Researcher: One helical alanine stands out at this site, with both its methyl group and its backbone engaged by a nanobody. The target is a putative acyl carrier protein from Actinomycetes.

Target: MEDRIIAIVLAHTSLGAAGTVLGNDTDLWAAGMSSVHSVNVMMAVEDEFDIEFPEELLTRATFTSVASIAAAVRSQSADVAMASA

Starting nanobody: QVQLVESGGGLVQAGGSLRLSCAASGNIDGLYVTGWYRQTPGSQRELVATIITGGTNYAGNTNYVDSVKGRFTISGDNAKNTVYLQMSSLKPEDTAVYYCNLILIDSSTYTYEGYWGQGTQVTVSS

Computed backbone of the complex, before any changes:
């Protein structure tokens, strides 16, 4: 999961080509991700994992790191939609 | 360990078309992001288009700078480890050296390594 999120961030930002080192916990905003980049990342993540983020997850905090994006994706997948059980 | 060979640049009239190719060789396992960048003298390299390659689903896997949307198309051939940039409706402002970039992602460490080609000149005359 996280490796695909890293690929999406690299494809929709210039961070990798600029030589920025991205780990799971790297602050993407501090590393230079713009608001326009984050919208593209959000849409690509939704397409990749076949989900739709609810409005409460469309926040700066959700897109702060690869780890926080991954947690949001897990909260919306069928595997973690287990609150009904 | 990854070598990139770019081809397809040249001189073209405004409104014309070119197809750039970026062939990758070496050890390319797993996910990678391939992109085209362009640079004019005195400026930094500008992102043109990217594609996530090494997977089977290309939907949502491409990105373009606004100035080329609808004119340029990035695509991949996983069997050949090659990424293409189809450029159409070319304008003099598209004149630049075009560089291929490949970023290989290590899924075990969540790290990546980037590689650059030597560049290919695209010149669009009015």
């Amino acid at each position: 999961m996280e490796d695909r999120i890293i690929a999406i961030v690299l494809a929709h930002t210039s961070l990798g080509a600029a030589g920025t080192v991205l780990g799971n916990d790297t602050d993407l905003w501090a590393a230079g991700m713009s608001s326009v980049h984050s919208v593209n990342v959000m849409m690509a993540v939704e397409d990749e994992f076949d989900i739709e983020f609810p409005e409460e997850l469309l926040t700066r905090a959700t897109f702060t790191s690869v780890a926080s994006i991954a947690a949001a994706v897990r909260s919306q997948s069928a595997d973690v939609a287990m609150a009904s059980a | 360990q990854v070598q990139l060979v770019e081809s397809g640049g040249g001189l073209v009239q405004a409104g014309g078309s070119l197809r750039l190719s970026c062939a990758a060789s070496g050890n390319i396992d797993g996910l990678y992001v391939t992109g085209w960048y362009r640079q004019t003298p005195g400026s930094q390299r500008e992102l043109v288009a990217t594609i996530i390659t090494g997977g089977t689903n290309y939907a949502g896997n491409t990105n373009y700078v606004d100035s080329v949307k609808g004119r340029f198309t990035i695509s991949g051939d996983n069997a050949k480890n090659t990424v293409y940039l189809q450029m159409s409706s070319l304008k003099p402002e598209d004149t630049a050296v075009y560089y291929c970039n490949l970023i290989l992602i290590d899924s075990s460490t969540y790290t990546y390594e980037g590689y650059w080609g030597q560049g290919t000149q695209v010149t669009v005359s009015s």

Modeller: That is target A11. Numbering runs sequentially along each chain, not by an antibody scheme. Every structure and outcome here is computed, with no binder made or measured. Each variant alters the template, meaning the best nanobody so far.

Researcher: Would V to M at position 33, with I to T at position 103, disrupt binding?

Modeller: Yes, severe disruption is predicted, with no reliable pose. V33 in CDR1 rests on target A7, L10 and A11, and I103 in CDR3 on target L10 and G16. Methionine may crowd this apolar patch, or threonine may cover it poorly.

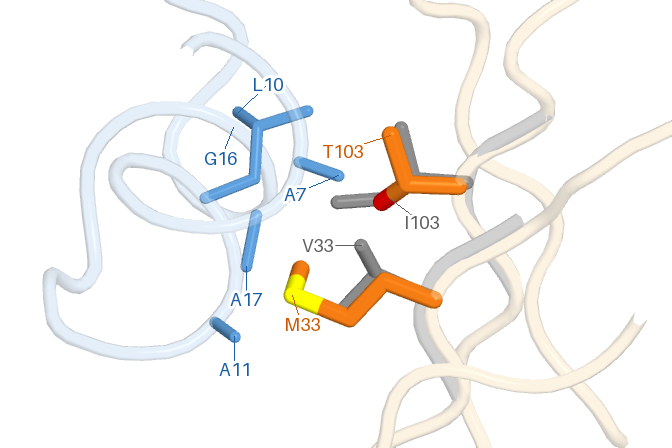
V to M at position 33 and I to T at position 103, overlaid on the template's pose near target A7, L10, A11 and G16, with old side chains gray, new ones orange and target residues blue. Throughout, dashed lines are the polar contacts of just the one model drawn; the text follows the consensus of the predictions, so the two can differ.

Researcher: If we introduce I to K at position 105 and Y to H at position 110, should the binder improve?

Modeller: No, expect a steep decline, with no dependable placement. In CDR3, I105 covers target I6, A7 and L10, while Y110 lies against target E2 and D3. Burying lysine's charge among those apolar residues could be costly, though histidine may contribute.

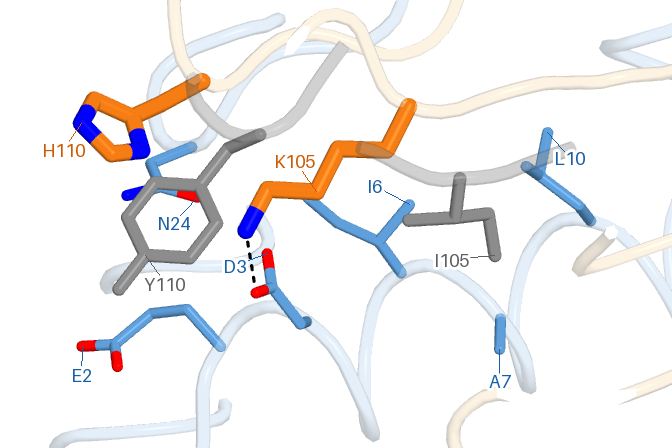
I to K at position 105 and Y to H at position 110, near target E2, D3, I6 and L10.

Researcher: With S to H at position 107 and Y to T at position 110, does the variant bind more tightly?

Modeller: No, less tightly in the prediction, and its pose is uncertain. S107 in CDR3 hydrogen-bonds to target D3. Histidine may not reproduce that geometry, and threonine offers less packing surface than Y110.

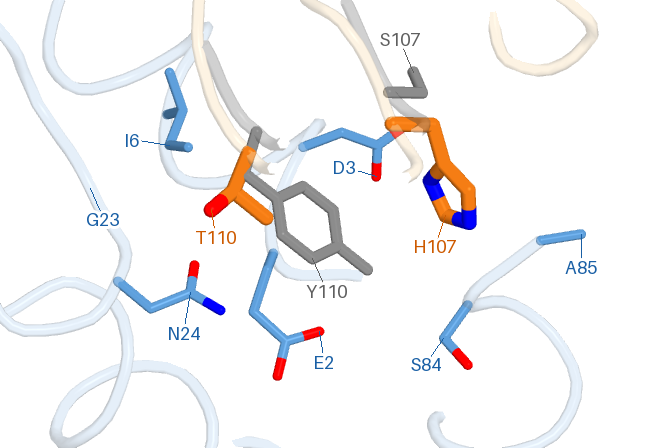
S to H at position 107 and Y to T at position 110, near target E2, D3 and I6.

Researcher: Should T to M at position 50, with S to K at position 107, leave binding intact or change it?

Modeller: Change it, much for the worse, the model says, without settling on a pose. T50 in CDR2 hydrogen-bonds to the backbone of target A11. Both substitutions remove a short, hydrogen-bonding side chain, which lysine's possible attraction to target D3 apparently cannot offset.

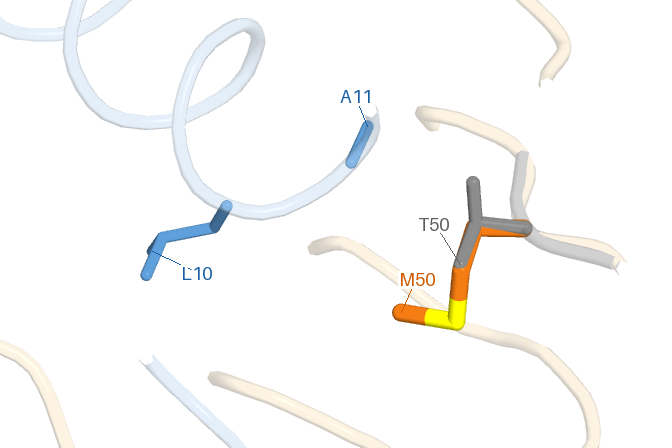
T to M at position 50, beside target L10 and A11.

Researcher: Is the variant with Y to F at position 58 and Y to L at position 110 worse at binding?

Modeller: No, it's predicted to be better, and becomes the template. Y58 in CDR2 has no stable contact, whereas F58 lies against target R4 and E48. L110 keeps target E2 and D3 and adds I6, although binder Y112 loses target V21. Either substitution could help through added apolar packing.

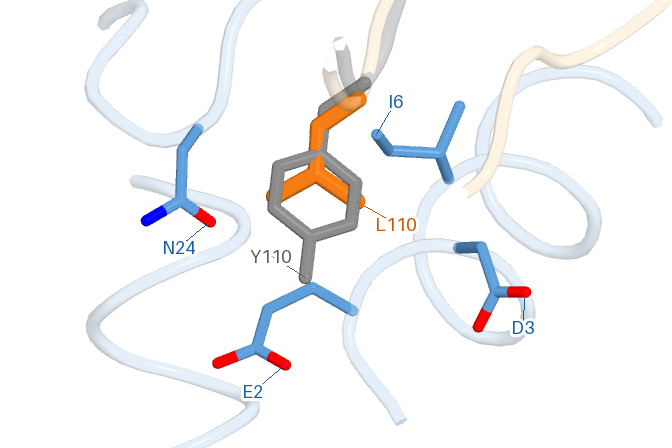
Y to L at position 110, near target E2, D3 and I6.

Researcher: Would T to I at position 50, with L to M at position 110, disrupt binding?

Modeller: Yes, heavy disruption is expected, and no pose is trustworthy. Isoleucine branches like threonine but lacks the hydroxyl for bonding to target A11. Flexible methionine might also fit target I6 less snugly.

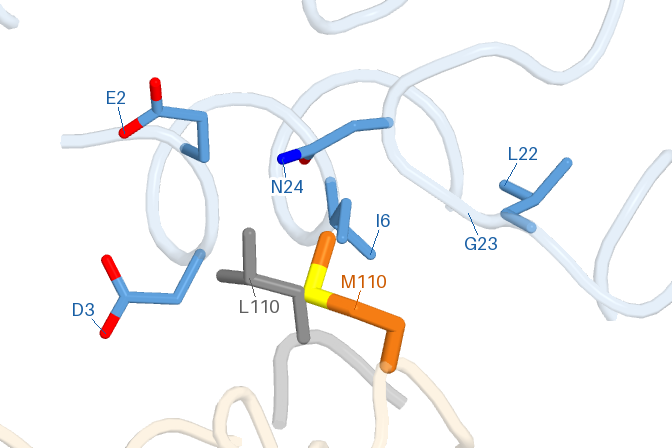
L to M at position 110, near target E2, D3 and I6.

Researcher: If we introduce Y to R at position 32 and G to N at position 114, should we expect improvement?

Modeller: Yes, improvement is expected, and both enter the template. Position 32 in CDR1 has no lasting contact either way. N114 in CDR3 adds a hydrogen bond to the backbone of target G16, where glycine makes no steady contact, and binder F58 gains target I8. The bond may help, but its share is unknown.

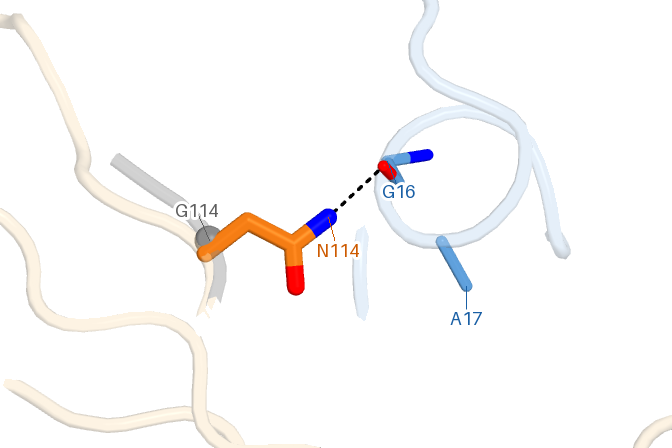
G to N at position 114, beside target G16 and A17.

Researcher: With F to Y at position 58 and N to G at position 114, does the variant bind more tightly?

Modeller: No, about as tightly by prediction, so the template stays. Y58 only grazes target E48, where F58 meets target R4, I8 and E48, and the bond to target G16 disappears. The contacts don't explain why these losses are tolerated.

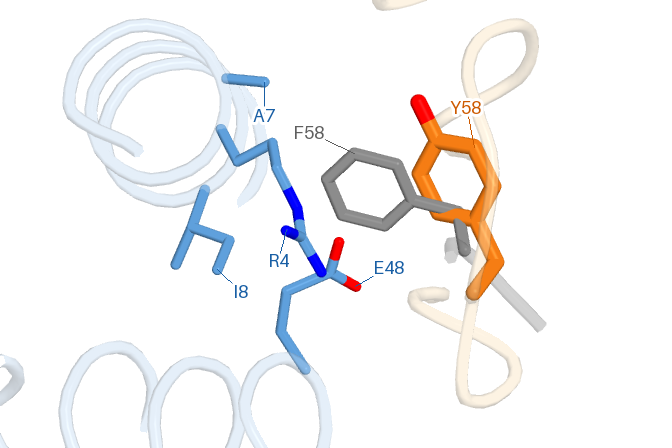
F to Y at position 58, near target R4, I8 and E48.

Researcher: Should L to Y at position 31, with L to Y at position 110, leave binding intact or change it?

Modeller: Change it, with a large predicted loss. Position 31 in CDR1 keeps target D3 but trades A7 for R4. Y110 gives up target I6, and binder Y112 loses its hydrogen bond to the backbone of target L22. The rings may fit the helix less closely than the leucines.

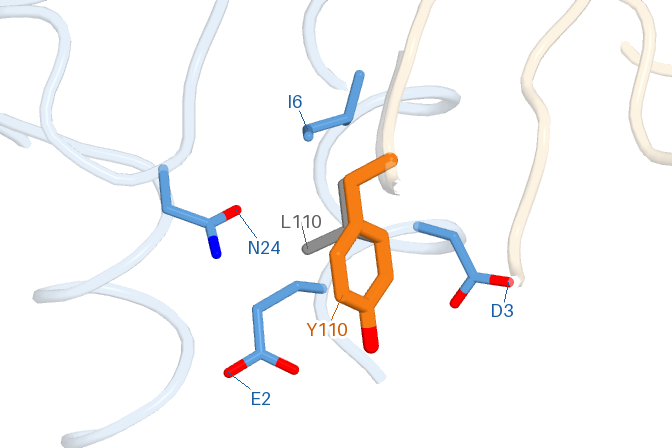
L to Y at position 110, near target E2, D3 and I6.

Researcher: Is the variant with L to D at position 31 worse at binding?

Modeller: Yes, far worse in the model. The nanobody adopts a different pose, with its D31 against target V36. The original placement would put a carboxylate near acidic target D3 and apolar A7, probably suiting neither.

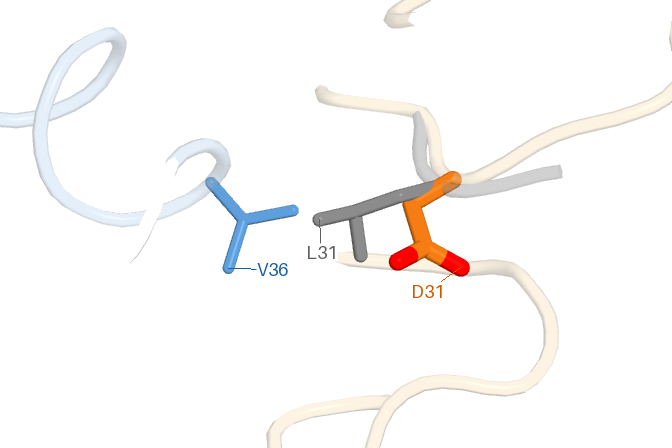
L to D at position 31 near target V36, with the template overlaid on the new pose.

Researcher: Would L to S at position 31 disrupt binding?

Modeller: Yes, predicted binding falls sharply. S31 holds neither target D3 nor A7, and binder S107 loses its hydrogen bond to D3, though binder N101 gains target A17. Serine is uncharged, so leucine's apolar bulk itself seems to matter.

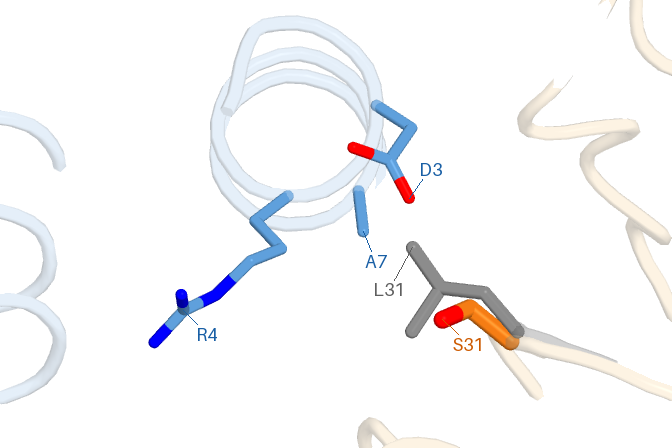
L to S at position 31, near target D3, R4 and A7.

Researcher: If we introduce I to L at position 52 and Y to A at position 112, should the binder improve?

Modeller: No, expect a decline. L52 in CDR2 retains target A7, I8 and A11. Y112 in CDR3 covers target I6, L10 and L22 and hydrogen-bonds to the backbone of T20 and L22, whereas alanine merely brushes L10. Binder I105 gains target I6, but F58 loses target R4 and I8. The missing tyrosine is a plausible, unisolated cause.

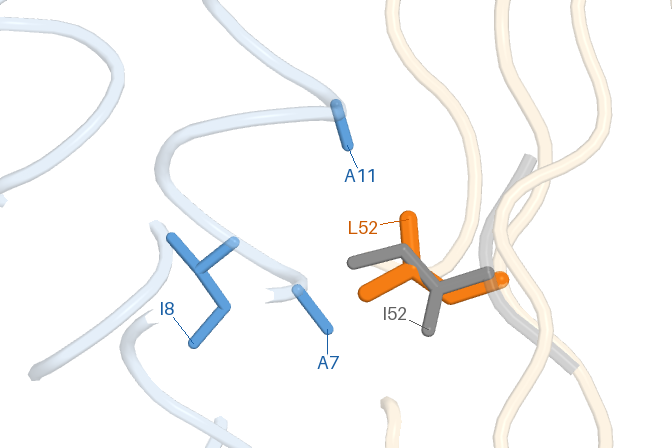
I to L at position 52, against target A7, I8 and A11.

Researcher: With I to Q at position 52 and F to V at position 58, does the variant bind more tightly?

Modeller: No, the prediction is much weaker binding, although binder Y112 gains target G16. Q52 keeps the same neighbours but brings a polar amide to an apolar patch. V58 loses target R4 and I8 and scarcely reaches E48. Either could be responsible.

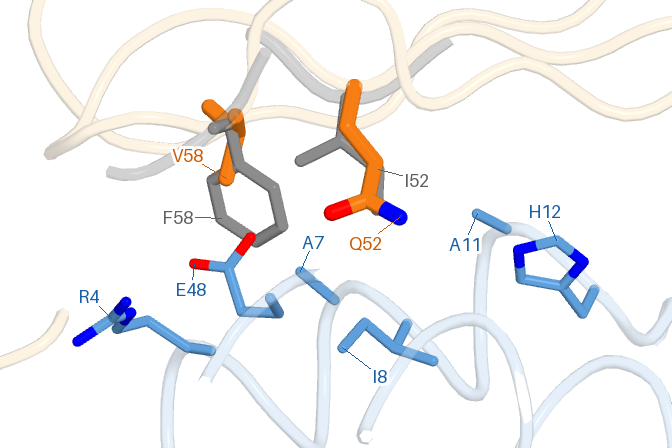
I to Q at position 52 and F to V at position 58, near target R4, I8, A11 and E48.

Researcher: Should I to F at position 103 leave binding intact or change it?

Modeller: Change it, for the better in the model, making this the template. F103 meets the same target L10 and G16, while binder N114 loses its bond to G16. The contacts alone don't explain the gain, but a flat ring may cover the surface beside glycine more fully.

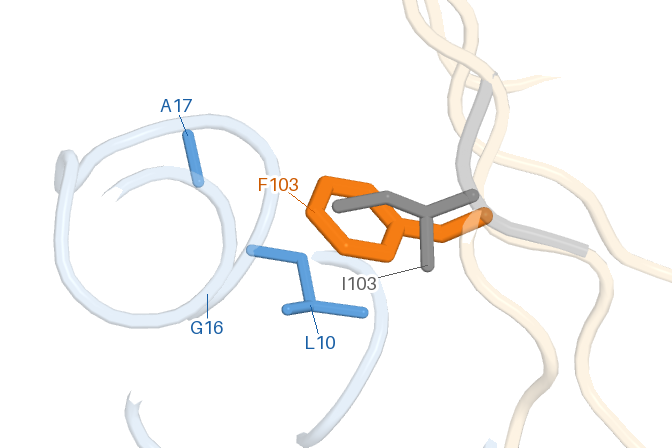
I to F at position 103, near target L10, G16 and A17.

Researcher: Is the variant with I to M at position 52 and N to H at position 57 worse at binding?

Modeller: Yes, predicted to be far worse, with no credible pose. Methionine may fit target A7, I8 and A11 less well than compact isoleucine. N57 in CDR2 only skims target R4 and E48, but a larger histidine could crowd them.

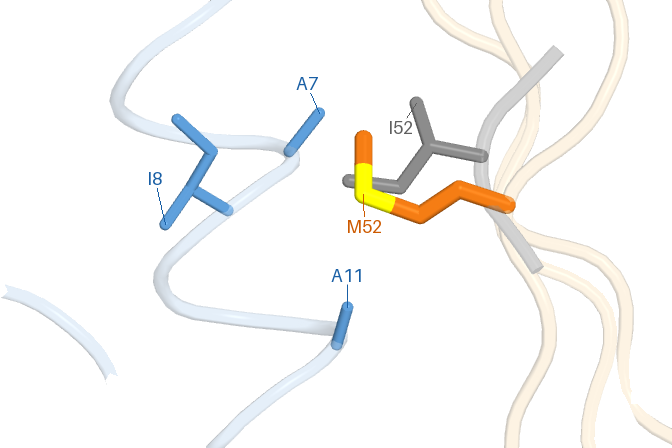
I to M at position 52, near target A7, I8 and A11.

Researcher: Would L to V at position 31, with N to S at position 114, disrupt binding?

Modeller: Yes, binding is predicted to weaken. L31 now rests on target D3, R4 and A7, while valine only grazes D3 and A7, suggesting that reach matters. S114 loses a faint contact with target G16, and binder I105 gains target D3.

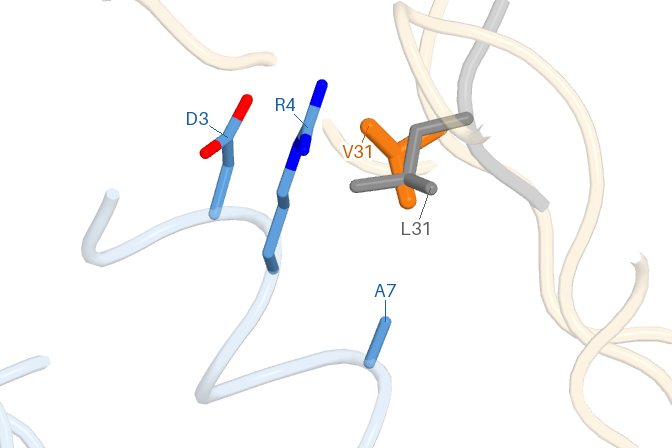
L to V at position 31, near target D3, R4 and A7.

Researcher: If we introduce T to M at position 50 and I to L at position 52, should we expect improvement?

Modeller: No, expect a large decline and no reliable pose. Both positions meet target A11. Leucine keeps its contacts in an earlier variant, so suspicion falls on losing threonine's hydrogen bond, though position 50 is never changed alone.

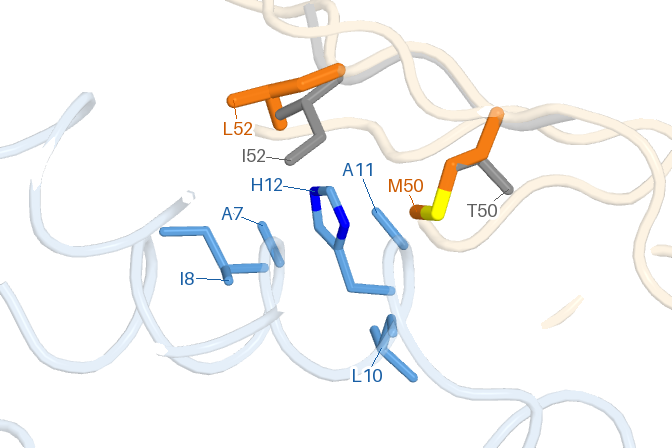
T to M at position 50 and I to L at position 52, overlaid on the template's pose near target A7, I8 and A11.

Researcher: With F to Y at position 58 alone, does the variant bind more tightly?

Modeller: No, far less tightly by prediction, and its placement is uncertain. The added hydroxyl may disturb packing on target R4 and E48. Yet tyrosine is tolerated earlier alongside G114 and I103, so any penalty seems to depend on context.

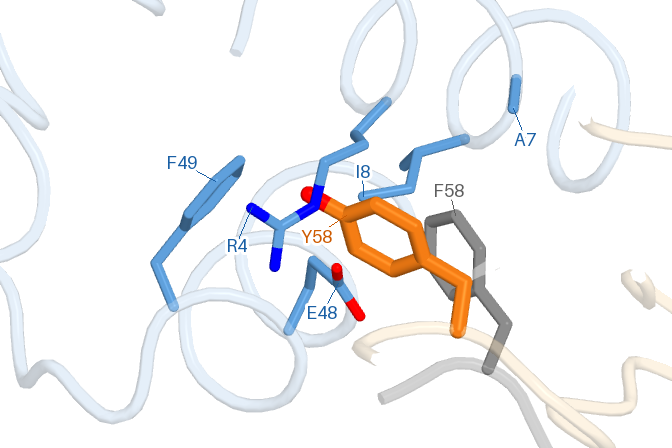
F to Y at position 58, overlaid on the template's pose near target R4 and E48.

Researcher: Should L to Q at position 31, with V to A at position 33, leave binding intact or change it?

Modeller: Change it, with a severe predicted loss and no convincing pose. Glutamine brings polarity to target A7, and alanine offers less to target A7, L10 and A11. Both probably erode the apolar cover of the helix.

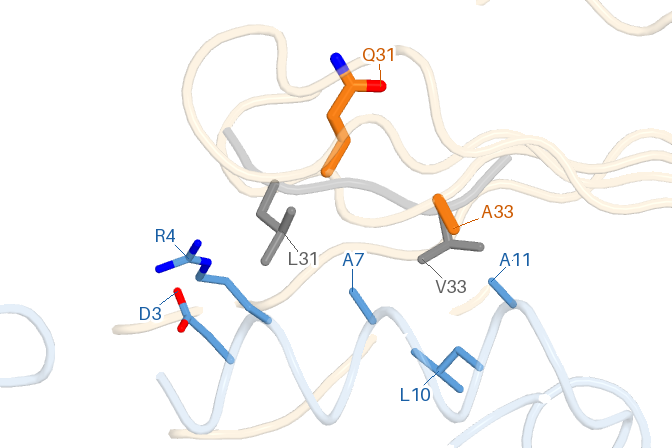
L to Q at position 31 and V to A at position 33, overlaid on the template's pose near target D3, A7, L10 and A11.

Researcher: Which design is best overall?

Modeller: The template carrying R32, F58, F103, L110 and N114. It is predicted to bind far better than the starting nanobody, with a confidently modelled interface.

Final nanobody: QVQLVESGGGLVQAGGSLRLSCAASGNIDGLRVTGWYRQTPGSQRELVATIITGGTNFAGNTNYVDSVKGRFTISGDNAKNTVYLQMSSLKPEDTAVYYCNLFLIDSSTLTYENYWGQGTQVTVSS

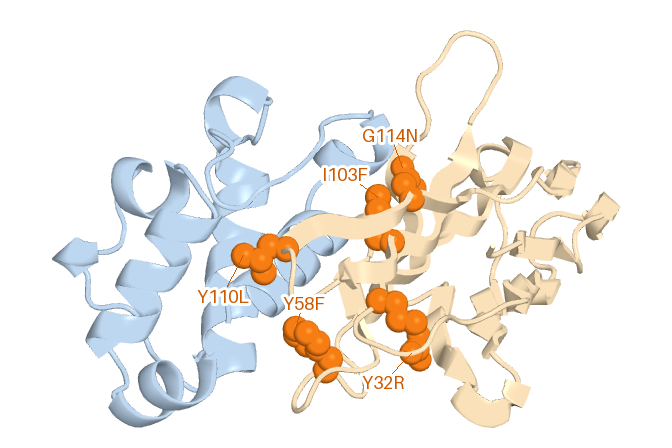
The final complex, with the target pale blue, the binder pale orange and side chains that differ from the start as orange spheres.

Researcher: What does this target want from a binder?

Modeller: The predictions favor close apolar cover of target I6, A7, I8, L10 and A11, supplied by binder L31, V33, I52, I105 and L110. They favor phenylalanine at binder position 103, over target L10 and G16, and in this template at 58, against target R4 and E48.

Hydrogen bonds surround that core: binder T50 and N63 to the backbone of target A11, S107 to target D3, and Y112 to the backbone of target T20 and L22. Framework Y37 and W116 cover target A17.

The clearest things to avoid are a small polar or acidic residue at binder position 31 and, in the final setting, tyrosine at 58. Paired substitutions argue more tentatively against putting charge or polarity on the apolar patch, losing the small hydroxyl side chains at 50 and 107, and trimming Y112.